Engineer: This site on an Escherichia coli FHIPEP family protein mixes hydrophobic side chains with exposed backbone and charged groups. How does a nanobody cover the greasy parts without burying polar groups unpaired?

The target sequence: MKYPDLLKEILRYITVQRISEVIQRLILERISVRNMRLVMEALALWSPREKDIITLVEHVRGALGRYICHKFSYSGEIKAIVISPEIEDRIRDGVRPTAGGTFLNLDASEAEMILDNFKLALSGINIPIKDIILLGSVDIRRFIKKLIESSYRDLEVLSYGELTENVPVNILKTI

The starting nanobody: EVQLVESGGGVVQPGGSLRLSCVASRISSRIKTVAWYRQTPGNQRDWLATIFTDGSTIYADSVKGRFTVSRDNAKNTVYLQMNSLRPEDTALYYCRDEGYLYWGQGTLVTVSS

The two are predicted to dock like this:
Amino acid sequence: MKYPDLLKEILRYITVQRISEVIQRLILERISVRNMRLVMEALALWSPREKDIITLVEHVRGALGRYICHKFSYSGEIKAIVISPEIEDRIRDGVRPTAGGTFLNLDASEAEMILDNFKLALSGINIPIKDIILLGSVDIRRFIKKLIESSYRDLEVLSYGELTENVPVNILKTI
Amino acid sequence: EVQLVESGGGVVQPGGSLRLSCVASRISSRIKTVAWYRQTPGNQRDWLATIFTDGSTIYADSVKGRFTVSRDNAKNTVYLQMNSLRPEDTALYYCRDEGYLYWGQGTLVTVSS
């Protein structure tokens, strides 16, 4: 589909304002939008079926997986700490919908227990934090990042949607 | 809309083997990281195994050594090879593409003598 036709199709399902919000959120997480064609193709695919802007951004990130995998690989591979289904479910149970979207609302004690699991896993790894990523589900990636960012600003969080077949995944640990 | 379709379920005796397949019903999208789950009536779905985009794998302790997950990216398909089946493996088996959060409809595996 040519670029003008692609924009026309997207605007049937999403406003210019909402497209701008997607781009702003990508830039806030330092994700380049140089390949605007991929961003627009992802918006055309997902806008008819996804009304939540935050979730739409996650799917657009998935379309940028080649760039994201390159950006966050070290020595030719993604060095990952995988978040277990059990921990993901605990985080997922704390996600609350609001009129403005969804947010994470965990008890302080629950949040501390989850953060302690991250701290323990990281203490056993002799790789700089900037060279490691946490890997989790598409629906909770941003909440994991929010949970850890005060303690581990340099620890990036990717979702399974951002992995590509061309970049090896080195699973360091599961938490 | 993309859907995953499981197949290969059936009735098998204890100690037997089955191979399940998980394929995208629409070919326009490549499957990403795929996980297998199973569910018995009245219970939550149990995670069994995950295969990443590069073919690396992780397994639940309950199935490690008996189940093997593999993928054929050219066919947009993931497989679950189940060996040494036990009556407690009787369940609906689902695949889920963890990159798009798409579920399949499930395929029934019954292990009984």
């Amino acid at each position: 589909m040519k670029y003008p036709d692609l924009l026309k199709e997207i605007l049937r399902y999403i406003t210019v304002q909402r497209i701008s919000e997607v781009i702003q959120r990508l830039i806030l997480e330092r994700i380049s939008v140089r390949n605007m064609r991929l961003v627009m193709e992802a918006l055309a695919l997902w806008s008819p079926r996804e009304k939540d802007i935050i979730t739409l951004v996650e799917h657009v990130r998935g379309a940028l997986g080649r760039y994201i995998c390159h950006k966050f690989s070290y020595s030719g591979e993604i060095k990952a700490i995988v978040i277990s289904p059990e921990i993901e479910d605990r985080i997922r149970d704390g996600v609350r919908p609001t009129a403005g979207g969804t947010f994470l609302n965990l008890d302080a004690s629950e949040a501390e227990m989850i953060l302690d699991n991250f701290k323990l896993a990281l203490s056993g790894i002799n790789i700089p934090i900037k060279d490691i990523i946490l890997l989790g589900s598409v629906d909770i990636r941003r909440f994991i990042k929010k949970l850890i960012e005060s303690s581990y600003r340099d620890l990036e969080v990717l979702s399974y949607g951002e992995l590509t077949e061309n970049v090896p995944v080195n699973i360091l640990k599961t938490i | 809309e993309v859907q995953l379709v499981e197949s290969g379920g059936g009735v098998v005796q204890p100690g037997g083997s089955l191979r399940l397949s998980c394929v995208a019903s629409r070919i326009s999208s490549r499957i990403k990281t795929v996980a297998w789950y199973r569910q018995t009536p009245g219970n939550q779905r149990d995670w069994l195994a995950t295969i990443f985009t590069d073919g690396s794998t992780i397994y639940a302790d309950s199935v490690k050594g008996r189940f093997t997950v593999s993928r054929d990216n050219a066919k947009n398909t993931v497989y679950l090879q189940m060996n040494s089946l036990r009556p407690e493996d009787t369940a609906l088996y689902y695949c889920r593409d963890e990159g798009y959060l798409y579920w399949g409809q499930g395929t029934l595996v019954t292990v009984s003598s």

Analyst: That depends on both shape and chemistry at each position. Every structure and binding effect here is a computed prediction, not a measurement.

Engineer: Take K32R in the binder's CDR1. K32 hydrogen-bonds to the backbone of target G62 and G161 and rests against G161. Does the mutation improve binding, or is it a liability?

Analyst: It's a predicted liability, so the starting design remains our baseline. Arginine only grazes target G62, G161 and L163. Binder E1 gains a salt bridge to target R49, but binder N73 loses its hydrogen bond to target E165. The broad guanidinium probably fits poorly where lysine's compact tip meets the backbone.

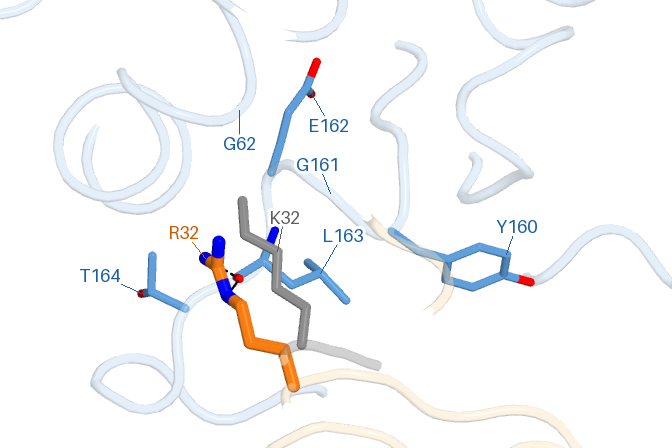
K32R, with the old side chain gray, the new one orange and target residues, including G62, G161 and L163, blue. Each close-up shows one of several predicted models, with close polar atoms joined by dashes; some don't hold up in repeat predictions, and the text doesn't count them.

Engineer: In CDR2, T53 touches target L163 and E165 and hydrogen-bonds to the T164 backbone. Does T53P make the association less stable?

Analyst: No, the modelled association becomes more stable, and T53P joins the baseline. Proline gives up that hydrogen bond but lies against all three residues. Binder T33 gains a hydrogen bond to the target's Y160 backbone, and binder F52 reaches target L163. The ring may hold CDR2 in a shape that suits this surface.

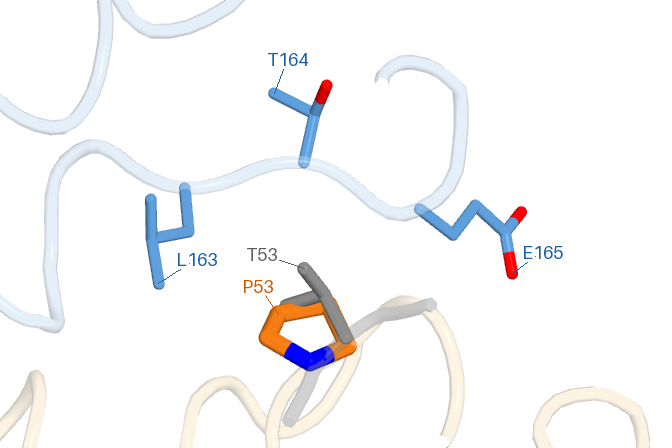
T53P beside target L163, T164 and E165.

Engineer: T33, in CDR1, now both touches target Y160 and bonds to its backbone. Is T33M a gain, a loss or neutral for binding?

Analyst: A large predicted loss, so threonine stays. The candidate has no reliable bound arrangement from which to read contacts. Methionine is longer and lacks the hydroxyl, and either could matter.

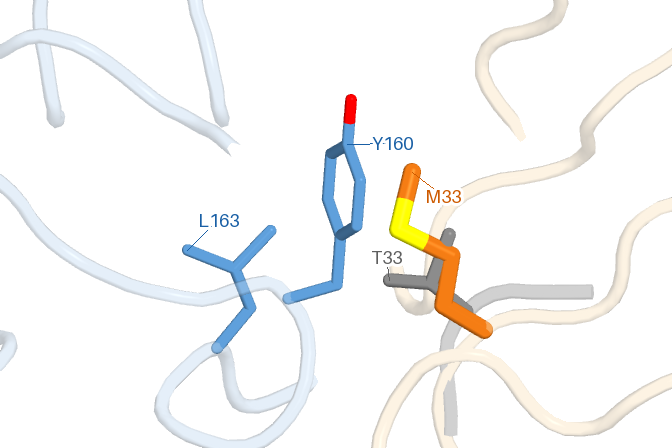
T33M near target Y160 and L163.

Engineer: F52 in CDR2 sits among target V82, L135, Y160, L163 and I171. Does F52W help binding or hurt it?

Analyst: It's predicted to hurt badly, and the baseline holds. No trustworthy placement emerges. The indole may be too bulky for this hydrophobic patch.

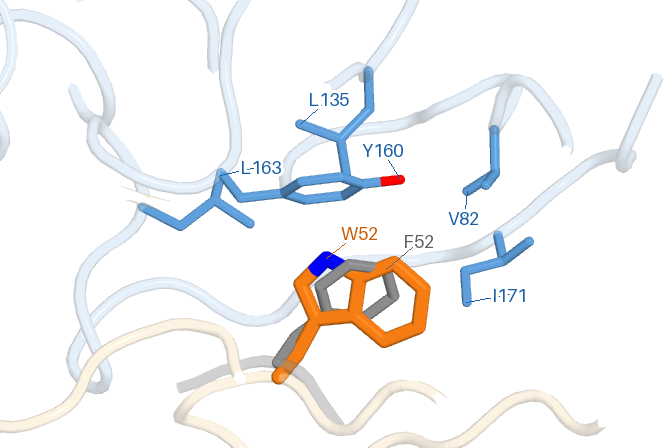
F52W among target V82, L135, Y160, L163 and I171.

Engineer: Does F52L, replacing the same ring on that patch, destabilize the complex?

Analyst: No, computed stability rises, and F52L is carried forward with T53P. Leucine keeps target Y160 and L163 and adds V169, while contacts with V82, L135 and I171 drop away in this candidate. A smaller, branched side chain probably settles in more easily.

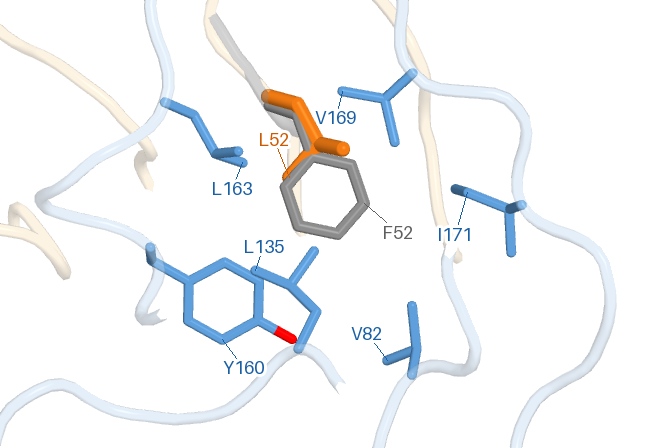
F52L with target V82, L135, Y160, L163, V169 and I171.

Engineer: L52Y replaces that leucine against target Y160, L163 and V169. Gain, loss or neutral?

Analyst: A large loss in predicted binding, with no dependable model of the complex. Leucine stays. Tyrosine restores aromatic bulk and adds a hydroxyl that may be buried without a partner.

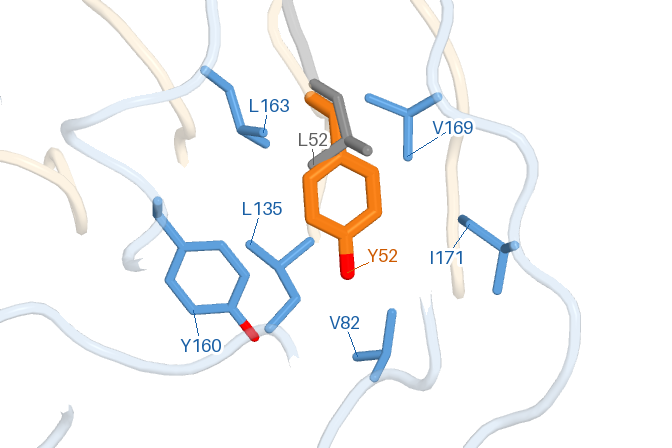
L52Y amid target residues including Y160, L163 and V169.

Engineer: Back in CDR1, T33I replaces the threonine that touches target Y160 and bonds to its backbone. Is it an improvement or a liability?

Analyst: A severe predicted liability, so it is dropped. The binder finds no convincing position. Isoleucine keeps threonine's branching yet fails as methionine does, suggesting a need for the hydroxyl, the small size or both.

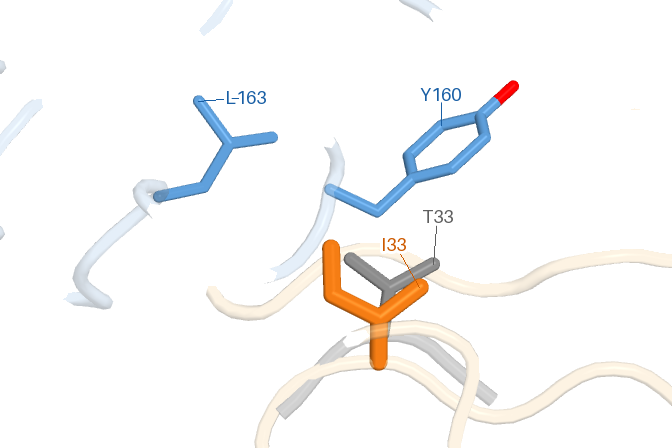
T33I next to target Y160 and L163.

Engineer: P53 in CDR2 lies along target L163, T164 and E165. Does P53Y weaken the association?

Analyst: Yes, it is predicted to become much less stable, so proline remains. Tyrosine keeps target T164 and E165 but loses L163, and binder T33 loses its backbone bond to target Y160. New contacts from binder N73 to target E165 and binder E98 to target S137 don't compensate. Swapping the compact ring for a large side chain may shift how the loops sit.

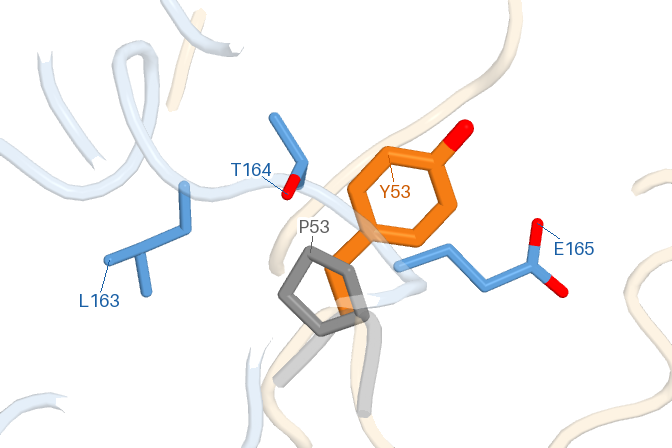
P53Y alongside target L163, T164 and E165.

Engineer: Its CDR2 neighbour D54 touches target P168 and V169 and hydrogen-bonds to the V169 backbone. How would you label D54W?

Analyst: A loss in modelled binding, leaving the baseline unchanged. Tryptophan spreads over target E165, N166, V167 and P168 without the hydrogen bond, and binder K32 no longer rests against target G161. Its bulk may disturb the fit nearby.

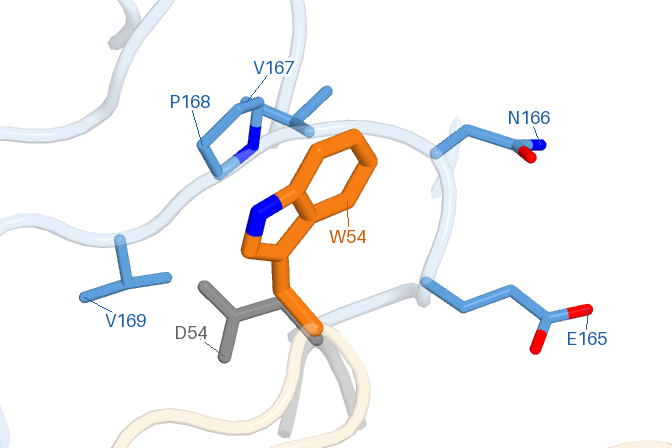
D54W by the target stretch from E165 to V169.

Engineer: In the baseline, R30 of CDR1 forms a salt bridge with target E165. Does R30Y improve binding or impair it?

Analyst: Neither; it's predicted to be about neutral, and arginine is kept. Tyrosine makes no lasting target contact, and binder K32 loses its packing against target G161. The salt bridge probably contributes little, as is common when water competes for both charges.

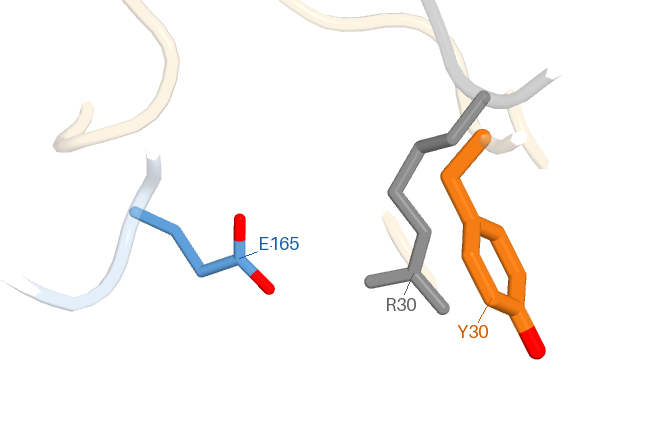
R30Y and target E165.

Engineer: K32Q replaces the CDR1 lysine bonded to the backbone of target G62 and G161. Is the association less stable?

Analyst: Yes, computed stability falls, so lysine stays. Glutamine loses those bonds and merely brushes target L163. Since arginine also falls short, the site seems to favor lysine's particular combination of reach, charge and small tip.

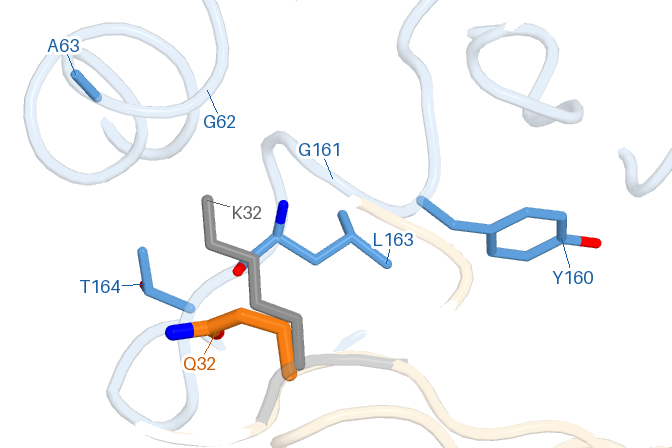
K32Q near target residues including G62, G161 and L163.

Engineer: D54A removes the CDR2 aspartate that touches target P168 and bonds to the V169 backbone. Gain, loss or neutral?

Analyst: A predicted gain, and D54A joins T53P and F52L in the baseline. Alanine touches target E165 instead. Binder S56 now meets target I171, while binder L101 loses target D139. Aspartate's hydrogen bond may not repay the cost of stripping water from its charge, and alanine avoids that cost without tryptophan's bulk.

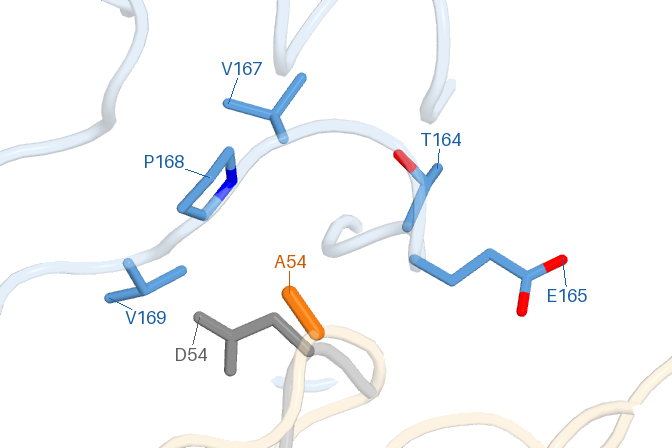
D54A with target T164, E165, V167, P168 and V169.

Engineer: S56, also in CDR2, now touches target I171 and hydrogen-bonds to the V169 backbone. Is S56R a benefit or a liability?

Analyst: A major predicted liability, so serine stays. No bound geometry is reliable. Arginine is probably too long for a spot where a short hydroxyl meets the target strand.

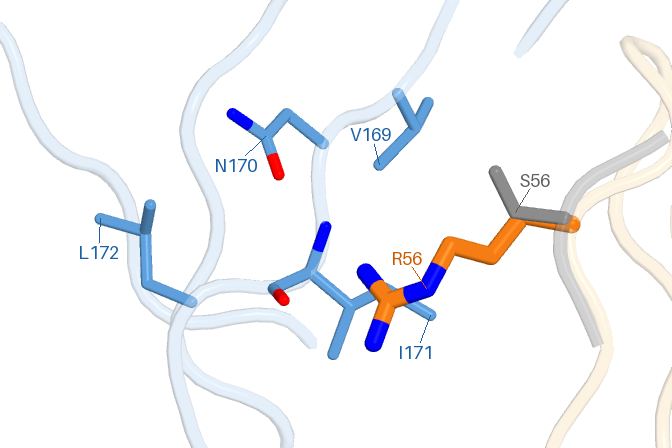
S56R, laid onto the earlier design's pose, beside target V169, N170, I171 and L172.

Engineer: In CDR3, Y100 leans on target W46, and its backbone hydrogen-bonds to target R49. Does Y100E make the complex less stable?

Analyst: No, expected stability is about the same, and the baseline keeps tyrosine. Glutamate still touches target W46, though the R49 bond is absent. Binder L101 regains target D139, while binder K32 and Y102 lose packing against target G161 and R49, respectively. The aromatic ring appears dispensable here.

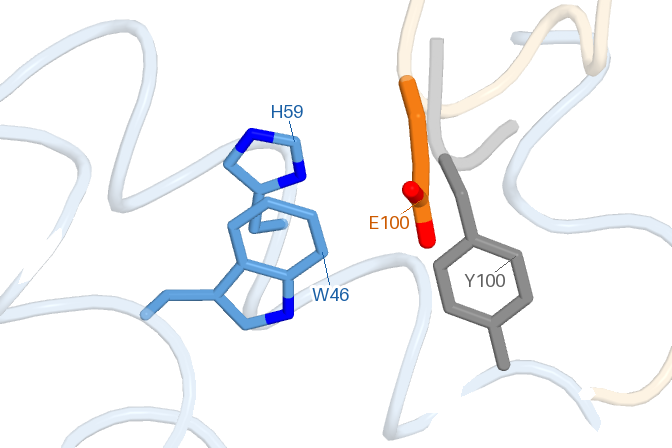
Y100E near target W46 and H59.

Engineer: P53E replaces the CDR2 proline against target L163, T164 and E165. Which label does it get?

Analyst: Loss, and a large one in the predictions, so proline is retained. The complex is too uncertain to show contacts. Glutamate may loosen the loop and also be repelled by target E165.

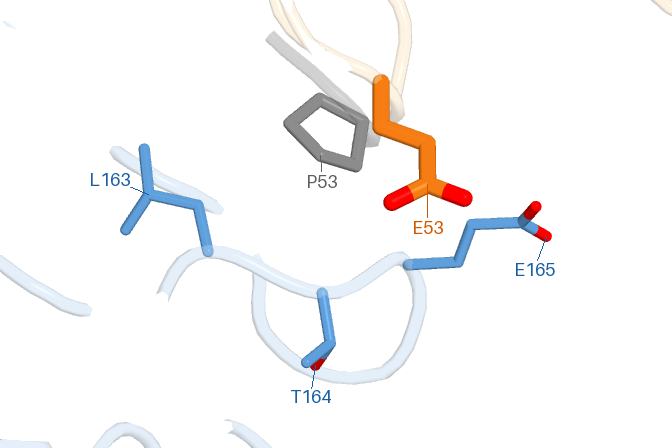
P53E beside target L163, T164 and E165.

Engineer: Which candidate is best overall?

Analyst: The one combining F52L, T53P and D54A. It is predicted to bind far better than the start, with a confidently modelled interface.

Its sequence: EVQLVESGGGVVQPGGSLRLSCVASRISSRIKTVAWYRQTPGNQRDWLATILPAGSTIYADSVKGRFTVSRDNAKNTVYLQMNSLRPEDTALYYCRDEGYLYWGQGTLVTVSS

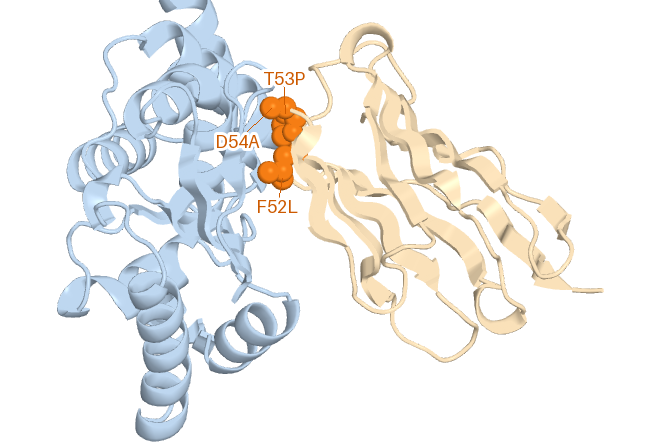
The whole final complex, with the target pale blue, the binder pale orange and the side chains that differ from the start as orange spheres.

Engineer: What does this target want from a binder?

Analyst: The predictions favor a compact, largely nonpolar CDR2. In the final model, leucine at 52 meets target L135, Y160, L163 and V169, proline at 53 follows the target loop from L163 to E165, and alanine at 54 touches E165. Around them, the favored polar residues pair with target backbone: binder K32 with G62 and G161, binder T33 with Y160, and binder S56 with V169.

Binder W47, I58, N73, E98, L101 and Y102 add contacts, but their preferences are untested. Positions 30 and 100 each tolerate the one substitution tried. The predictions argue against aromatics at 52, tyrosine or glutamate at 53, tryptophan at 54, larger side chains without the hydroxyl at 33 or 56, and even a similarly charged replacement for lysine at 32.